# Substitutions in a nanobody against a DUF2188 domain-containing protein

The target, a DUF2188 domain-containing protein: MPWTMNDYPNTWKNFDELERKKAIDIGNAMLKDGYKEGDVIPIATQQAKDWYKDATKDELDELKHKHITQHQKDQSANPKLNDENVHVYFEDDEWKVKTEGAKQASDTFEKKADATKRAQDIADNRGTKVIEHNKNETS

The starting nanobody, numbered sequentially: QWQLVESGGGLVQAGGSLRLSCTASGFTLSTAINGWYRQTAGNEREWVAFILTGGTTFYADSVKGRFTISRDNAKNTVYLQMNSLKPEDTAVYYCAALSIRTGIYSWGQGTPVTVSS

In silico complex, binder last:
Amino acid sequence: MPWTMNDYPNTWKNFDELERKKAIDIGNAMLKDGYKEGDVIPIATQQAKDWYKDATKDELDELKHKHITQHQKDQSANPKLNDENVHVYFEDDEWKVKTEGAKQASDTFEKKADATKRAQDIADNRGTKVIEHNKNETS
Amino acid sequence: QWQLVESGGGLVQAGGSLRLSCTASGFTLSTAINGWYRQTAGNEREWVAFILTGGTTFYADSVKGRFTISRDNAKNTVYLQMNSLKPEDTAVYYCAALSIRTGIYSWGQGTPVTVSS
């Protein structure tokens, strides 16, 4: 389950607020990719400490305004995306690669050929397929 | 725009060594958590090693003492030195980068490693 500023590992209880928020942000990204909590917590802890030690004012302000606990609900990305087909499509003047069921593109390219190559590599490694869409494709 | 390219895979006898390389373009590796993963047919992808932006390293128990992750920031390249290889290390090895700013992962294409008995 993804962590929130109201529900996080005890390991982060005594972190400064933004240090904790960074640990949650990193940890949730790793959990989304299918890691076990026991492996995630030590990694996210150390990375948040390293980041916070040297964070600039701009970086702190950016994190401060980031919404990772906006509704304090389950904010999971789809953790099963690795088993799905990969789409190549054109949107907002760019070629994009998105796993089926994903909310956002994982990769963006200027050329279709680059997006197709990336999508094919992902799909081959999963044992799934690439689904290519034309620029003016309608459903 | 992030691209990761692995190299160094191949066939090696048990007890041997290989060094995998992963070179990034379009971003600076040291601003991300860099990792190596592996996957065999029909199984879930398994993490192997991570190196954090500050240089701290983490290893899966199955590879501790045998594998070493390192990063050359000047070459924008992360390495996996694999020693004392075993047949169970046979897999496709992937390089990955997790942006600590955005939480977005980028993956390489994979490089196959086969360890013969």

All structures and binding outcomes here are computed predictions, untested by experiment.

## Trial 1: F58I

Problem: Could F58I cost the binder some of its predicted grip?

Solution: Yes, the modelled grip loosens greatly, so the starting design remains the baseline. In CDR2, F58 rests against target P42, I43 and Q46. The variant cannot be placed reliably, perhaps because branched isoleucine cannot cover that helical surface as a flat ring does.

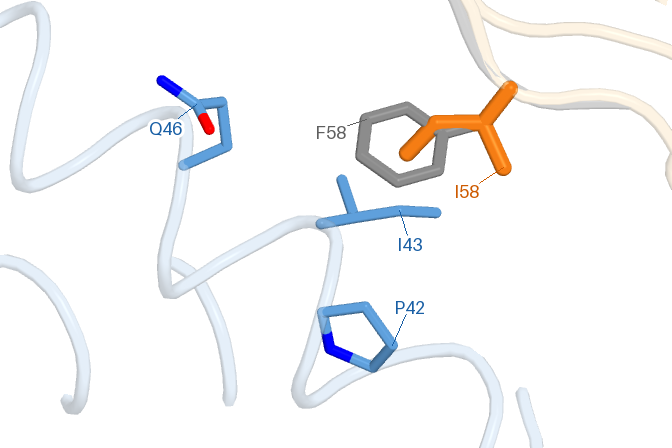
F58I beside target P42, I43 and Q46, with the old side chain gray, the new one orange and target residues blue. These views use one predicted model apiece and draw its polar contacts as dashes; the discussion ignores those that don't recur across predictions.

## Trial 2: I100Q/R101K

Problem: Would you keep the I100Q/R101K variant or drop it?

Solution: Drop it; predicted binding suffers. In CDR3, glutamine adds a hydrogen bond to target K22 but loses isoleucine's packing against target W51. Lysine keeps neither arginine's salt bridge to target E62 nor its backbone hydrogen bond to K66. The pose shifts, and either substitution could be responsible.

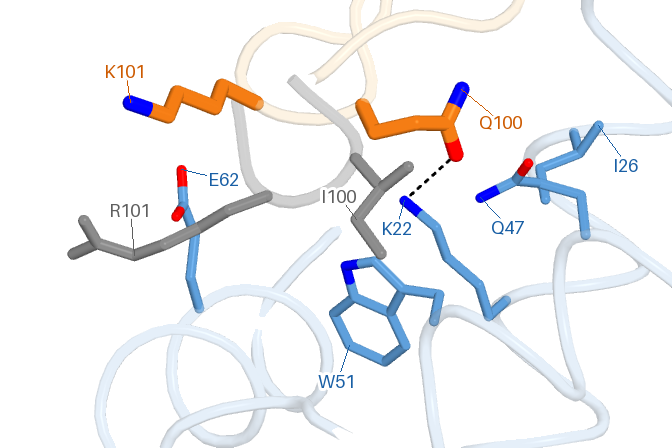
I100Q/R101K with target K22, Q47, W51 and E62.

## Trial 3: F58Y

Problem: Is predicted binding lost with F58Y?

Solution: Yes, computed binding declines. Tyrosine hydrogen-bonds to the backbone of target P42 and still touches I43, but no longer lies against P42 or Q46. Accommodating the hydroxyl seems to displace the ring, at a cost the new bond does not repay.

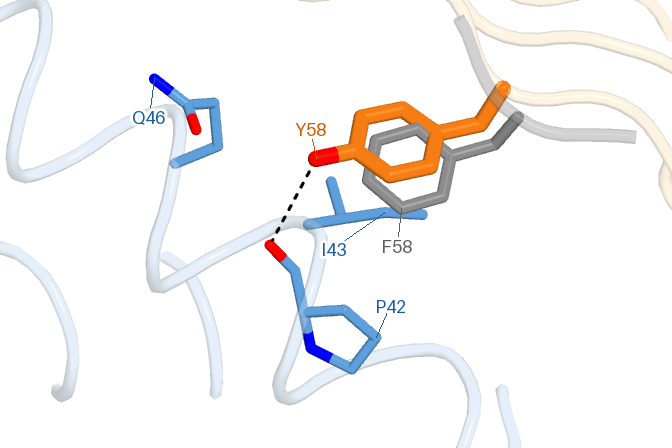
F58Y with target P42, I43 and Q46.

## Trial 4: T56S

Problem: Is the T56S variant expected to bind more tightly than the baseline?

Solution: No, predicted binding is essentially unchanged, and threonine stays. In CDR2, T56 leans on target Q46, whereas serine only grazes Q46 and D50. The missing methyl group apparently contributes little.

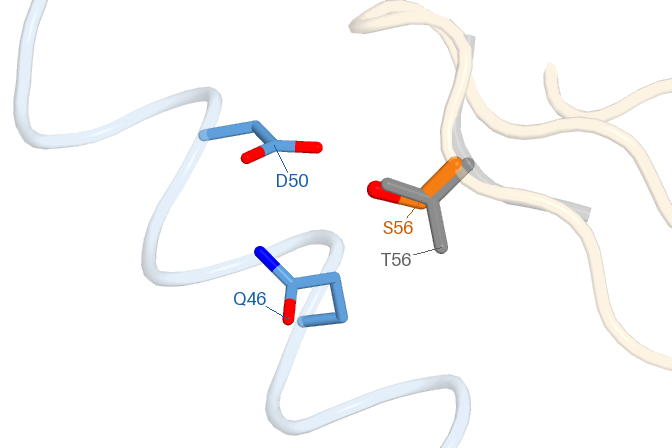
T56S near target Q46 and D50.

## Trial 5: I33D

Problem: As we choose designs to keep, should we expect I33D to bind worse than the baseline?

Solution: Yes, it is predicted to bind far worse. The binder's I33, in CDR1, sits against target Q47, and the variant finds no convincing pose. Burying a charge where a hydrocarbon fits is the likely penalty.

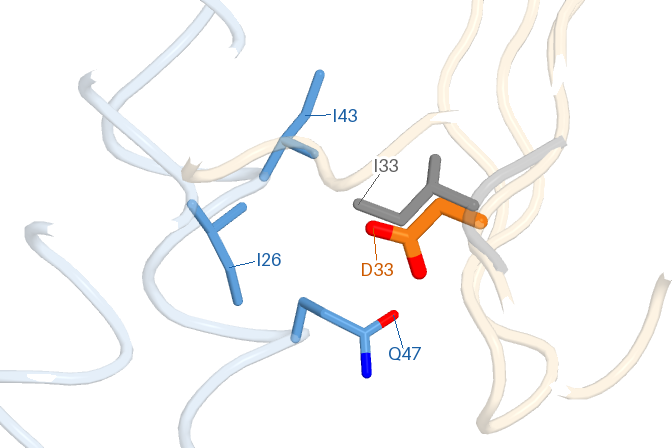
I33D with target I26, I43 and Q47.

## Trial 6: L98Y

Problem: Could L98Y loosen the binder's modelled hold?

Solution: Yes, the predicted hold weakens. Like leucine, tyrosine at this CDR3 position touches target A29, but the pose shifts and binder F58 loses contact with target Q46. The larger side chain may act as a wedge.

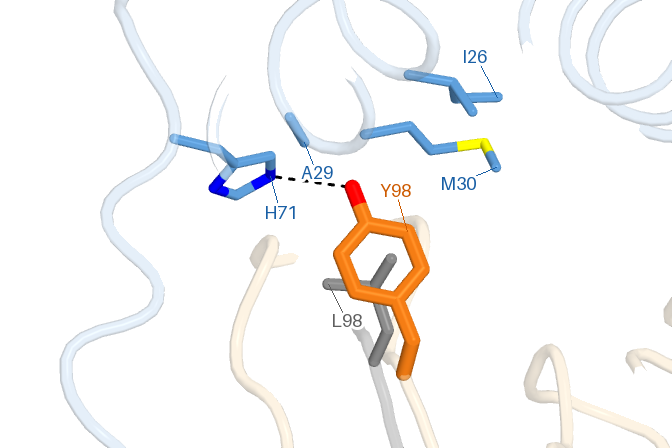
L98Y among target I26, A29, M30 and H71.

## Trial 7: G103Y/S106N

Problem: Would you keep G103Y/S106N or discard it?

Solution: Keep it; predicted binding improves, and this becomes the baseline. In CDR3, glycine hardly reaches target A29, while tyrosine nestles against D25, I26, A29 and H71 and hydrogen-bonds to K22. Binder S106 has no stable partner, and asparagine only brushes target N125. The pose shifts, breaking the salt bridge from binder R101 to target E62. The ring plausibly fills unused space, although neither substitution is tested alone.

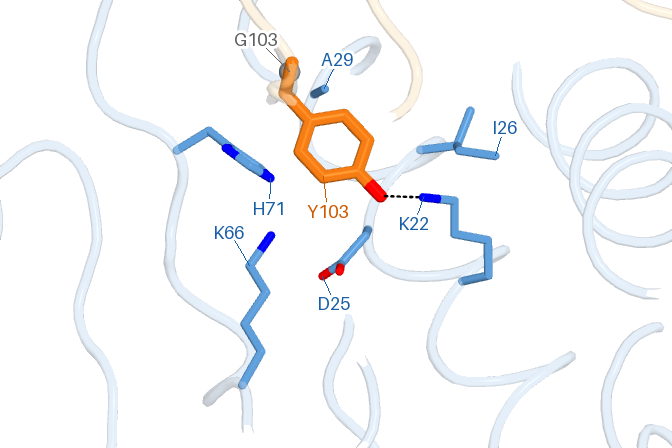
G103Y with target K22, D25, I26, A29 and H71.

## Trial 8: F58L

Problem: Does F58L sacrifice any predicted binding?

Solution: Yes, computed binding falls below the new baseline. Leucine retains contact with target I43 but loses P42 and Q46, and added CDR3 contacts do not compensate. Together with F58I and F58Y, this suggests that phenylalanine's shape matters beyond its hydrophobicity.

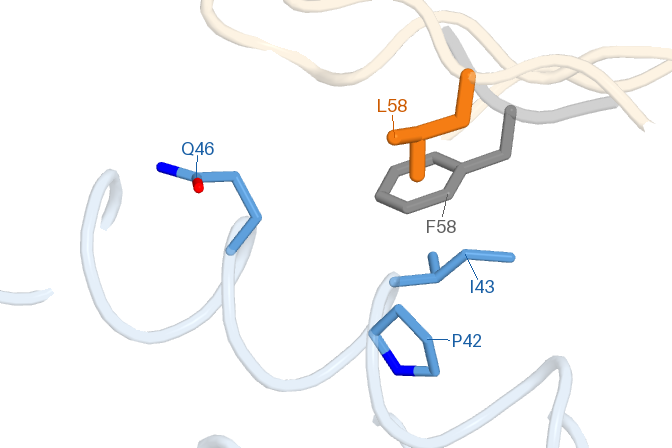
F58L beside target P42, I43 and Q46.

## Trial 9: I100T/Y103K

Problem: Should I100T/Y103K bind the target more tightly than the baseline in the model?

Solution: No; predicted binding is far weaker, with no dependable pose. Threonine offers less hydrocarbon where I100 meets target Q47 and W51, and lysine replaces the ring lying on target I26 and A29 with a flexible, charged chain. Both may erode packing, but their effects cannot be separated.

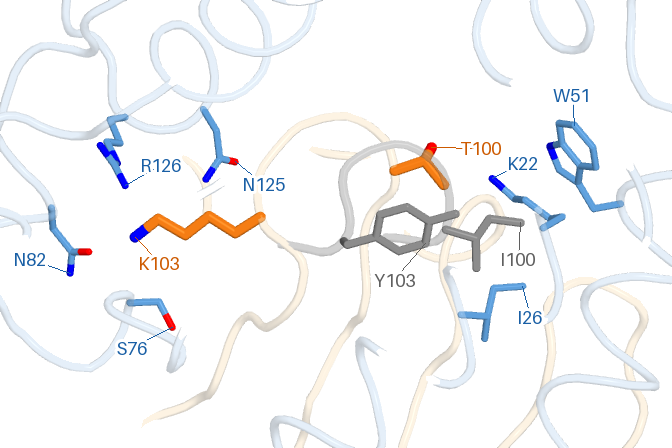
I100T/Y103K with target residues including K22, I26 and W51.

## Trial 10: T53N

Problem: Before we decide on T53N, is it expected to bind worse than the baseline?

Solution: Yes, it is predicted to be worse. In CDR2, T53 fits against target Q47 and hydrogen-bonds to it through both backbone and side chain. Asparagine retains only side-chain bonding, suggesting that polarity cannot replace threonine's compact fit.

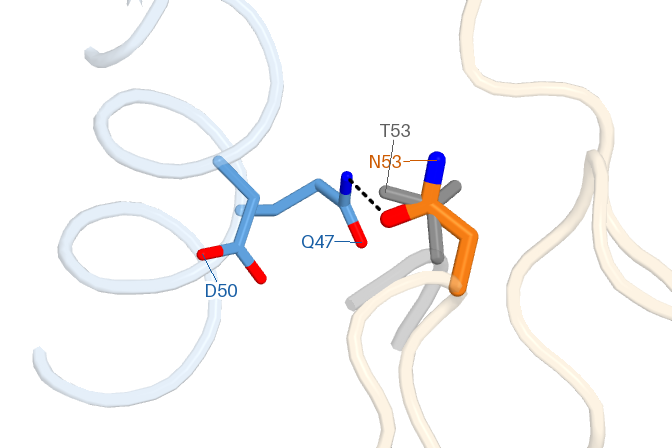
T53N with target Q47 and D50.

## Trial 11: L98V

Problem: Might L98V cost the binder some computed grip?

Solution: No, the predicted grip tightens greatly, and this variant becomes the baseline. Valine gives up leucine's contact with target A29 and has no lasting partner. As the pose shifts, binder R101 regains its salt bridge to target E62, binder Y103 switches its hydrogen bond from target K22 to D25, and binder Y105 settles against target S76. Some framework contacts with target Y35 and D39 are lost. Since bulkier tyrosine fares worse than leucine, a smaller residue here probably lets its neighbours seat better.

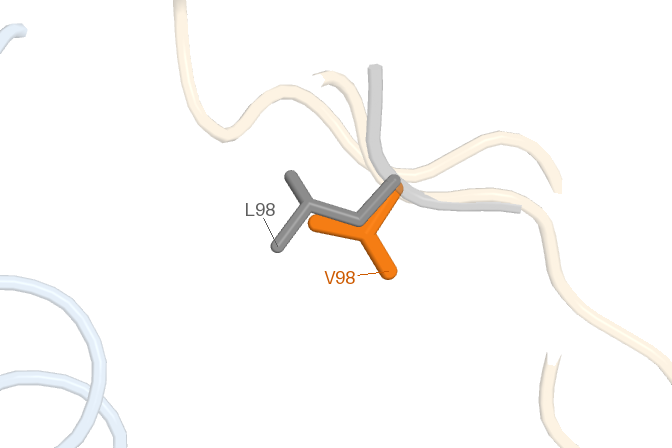
L98V in the binder, with no target residue close enough to be drawn.

## Trial 12: L52Y/Y105M

Problem: Is L52Y/Y105M one to keep or one to drop?

Solution: Drop it; predicted binding suffers badly, and no reliable pose emerges. In CDR2, L52 lies against target Q46 and Q47, where tyrosine may be too large. In CDR3, Y105 hydrogen-bonds to target D33 and Y35 and rests on S76 and A77; methionine lacks both its ring and its hydroxyl. Either substitution could explain the result.

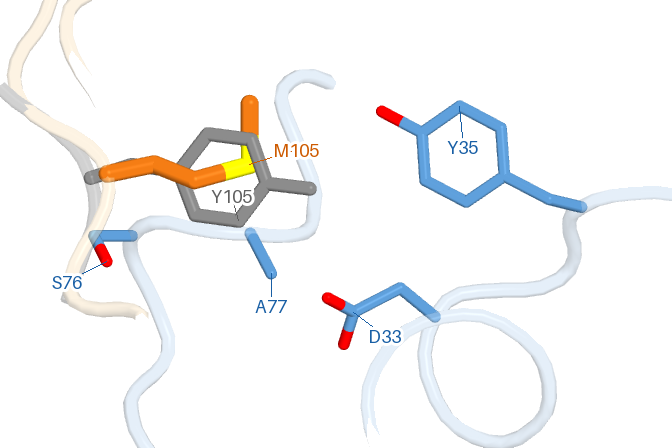
Y105M with target D33, Y35, S76 and A77.

## Trial 13: F58N/Y105F

Problem: Is modelled binding lost with F58N/Y105F?

Solution: Yes, predicted binding declines sharply, and the binder adopts a different pose. Asparagine holds none of F58's contacts with target P42, I43 and Q46. Binder F105 touches target D33 and Y35 but has no hydroxyl to bond with them. How the damage divides between these changes is unknown.

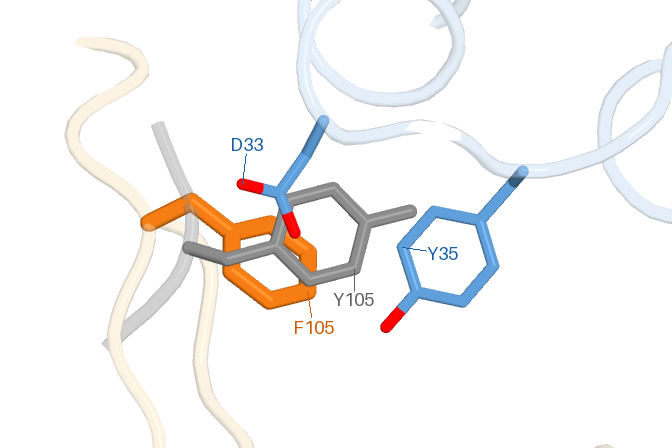
Y105F beside target D33 and Y35.

## Trial 14: F58V/Y103L

Problem: Is F58V/Y103L predicted to bind more tightly than the baseline?

Solution: No; expected binding is much weaker, and the pose is uncertain. Smaller aliphatic side chains replace the ring at target P42, I43 and Q46 and the ring at target D25, I26, A29 and H71, probably leaving both patches poorly covered.

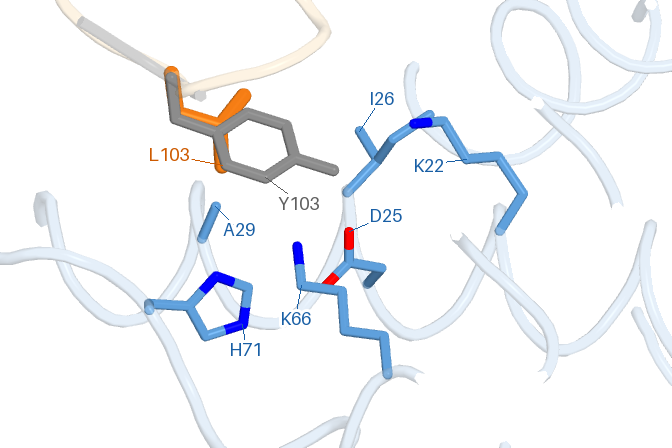
Y103L with target D25, I26, A29 and H71.

## Trial 15: F58A/I104F

Problem: In sorting our designs, should we expect F58A/I104F to bind worse than the baseline?

Solution: Yes, far worse by prediction, with no trustworthy placement. Alanine removes the ring that covers target P42, I43 and Q46, while phenylalanine enlarges a CDR3 residue that only skims target D74 and S76. Earlier trials make the loss of F58 a suspect, but I104F may contribute.

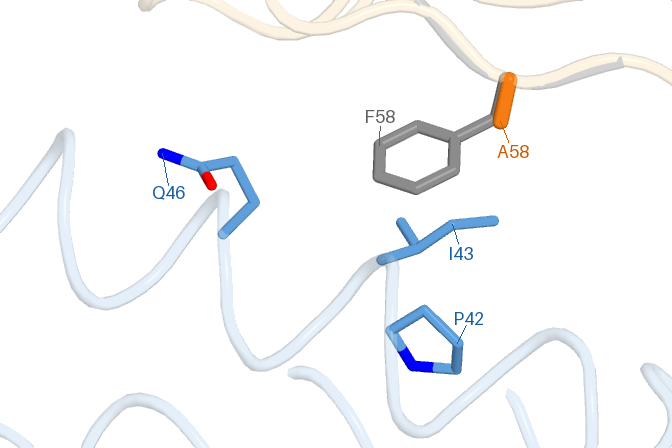
F58A with target P42, I43 and Q46.

## Trial 16: G54Y/Y103L

Problem: Could G54Y/Y103L weaken the predicted grip?

Solution: Yes, the modelled grip slackens greatly. In CDR2, tyrosine trades glycine's backbone hydrogen bond to target D50 for packing against D50 and K53 and a hydrogen bond to target D54. Binder L103 still touches target D25 and I26 but loses A29, H71 and the hydrogen bond to D25. The pose shifts, and binder Y105 and W107 lose hydrogen bonds to target Y35 and S76, respectively. Neither substitution can be blamed alone.

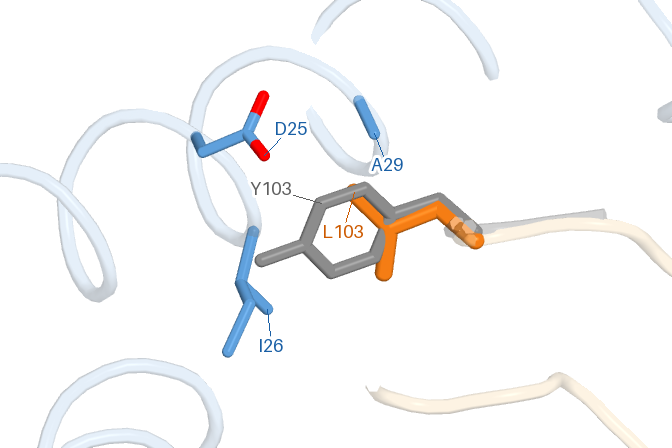
Y103L beside target D25, I26 and A29.

## What this target wants from a binder

The best design carries L98V/G103Y/S106N and is predicted to bind far better than the starting nanobody.

Its sequence: QWQLVESGGGLVQAGGSLRLSCTASGFTLSTAINGWYRQTAGNEREWVAFILTGGTTFYADSVKGRFTISRDNAKNTVYLQMNSLKPEDTAVYYCAAVSIRTYIYNWGQGTPVTVSS

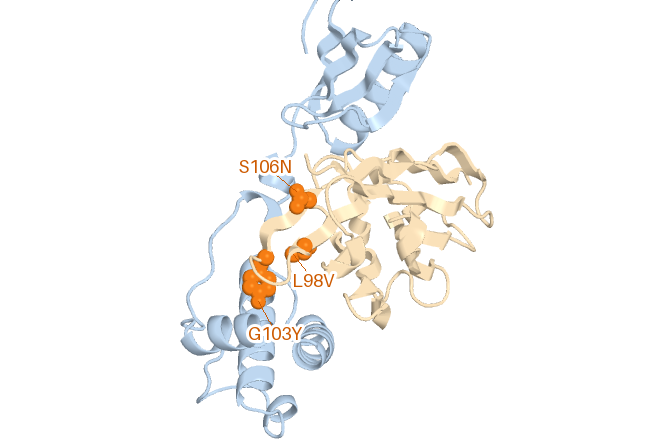
The final complex, with the target pale blue, the binder pale orange and the L98V/G103Y/S106N side chains as orange spheres.

The predictions favor aromatic rings against the target's helices: phenylalanine at binder position 58 over target P42, I43 and Q46, tyrosine at 103 over target D25, I26, A29 and H71, and tyrosine at 105 bonding to target D33 and Y35. Support for the tyrosines comes from their contacts and from paired substitutions only.

Around target Q47, they favor keeping the binder's hydrophobic I33 and compact, polar T53 and, less certainly, L52 and I100. Binder R101 supplies a positive charge for target E62, while framework Y37 and W47 and CDR2's F50, all unvaried, meet target Y35. Position 98 does best with valine, the smallest residue tried there, and position 56 tolerates serine.

The predictions argue against a negative charge at binder position 33, extra bulk at 98, and trading a well-fitted ring's packing for a new hydrogen bond.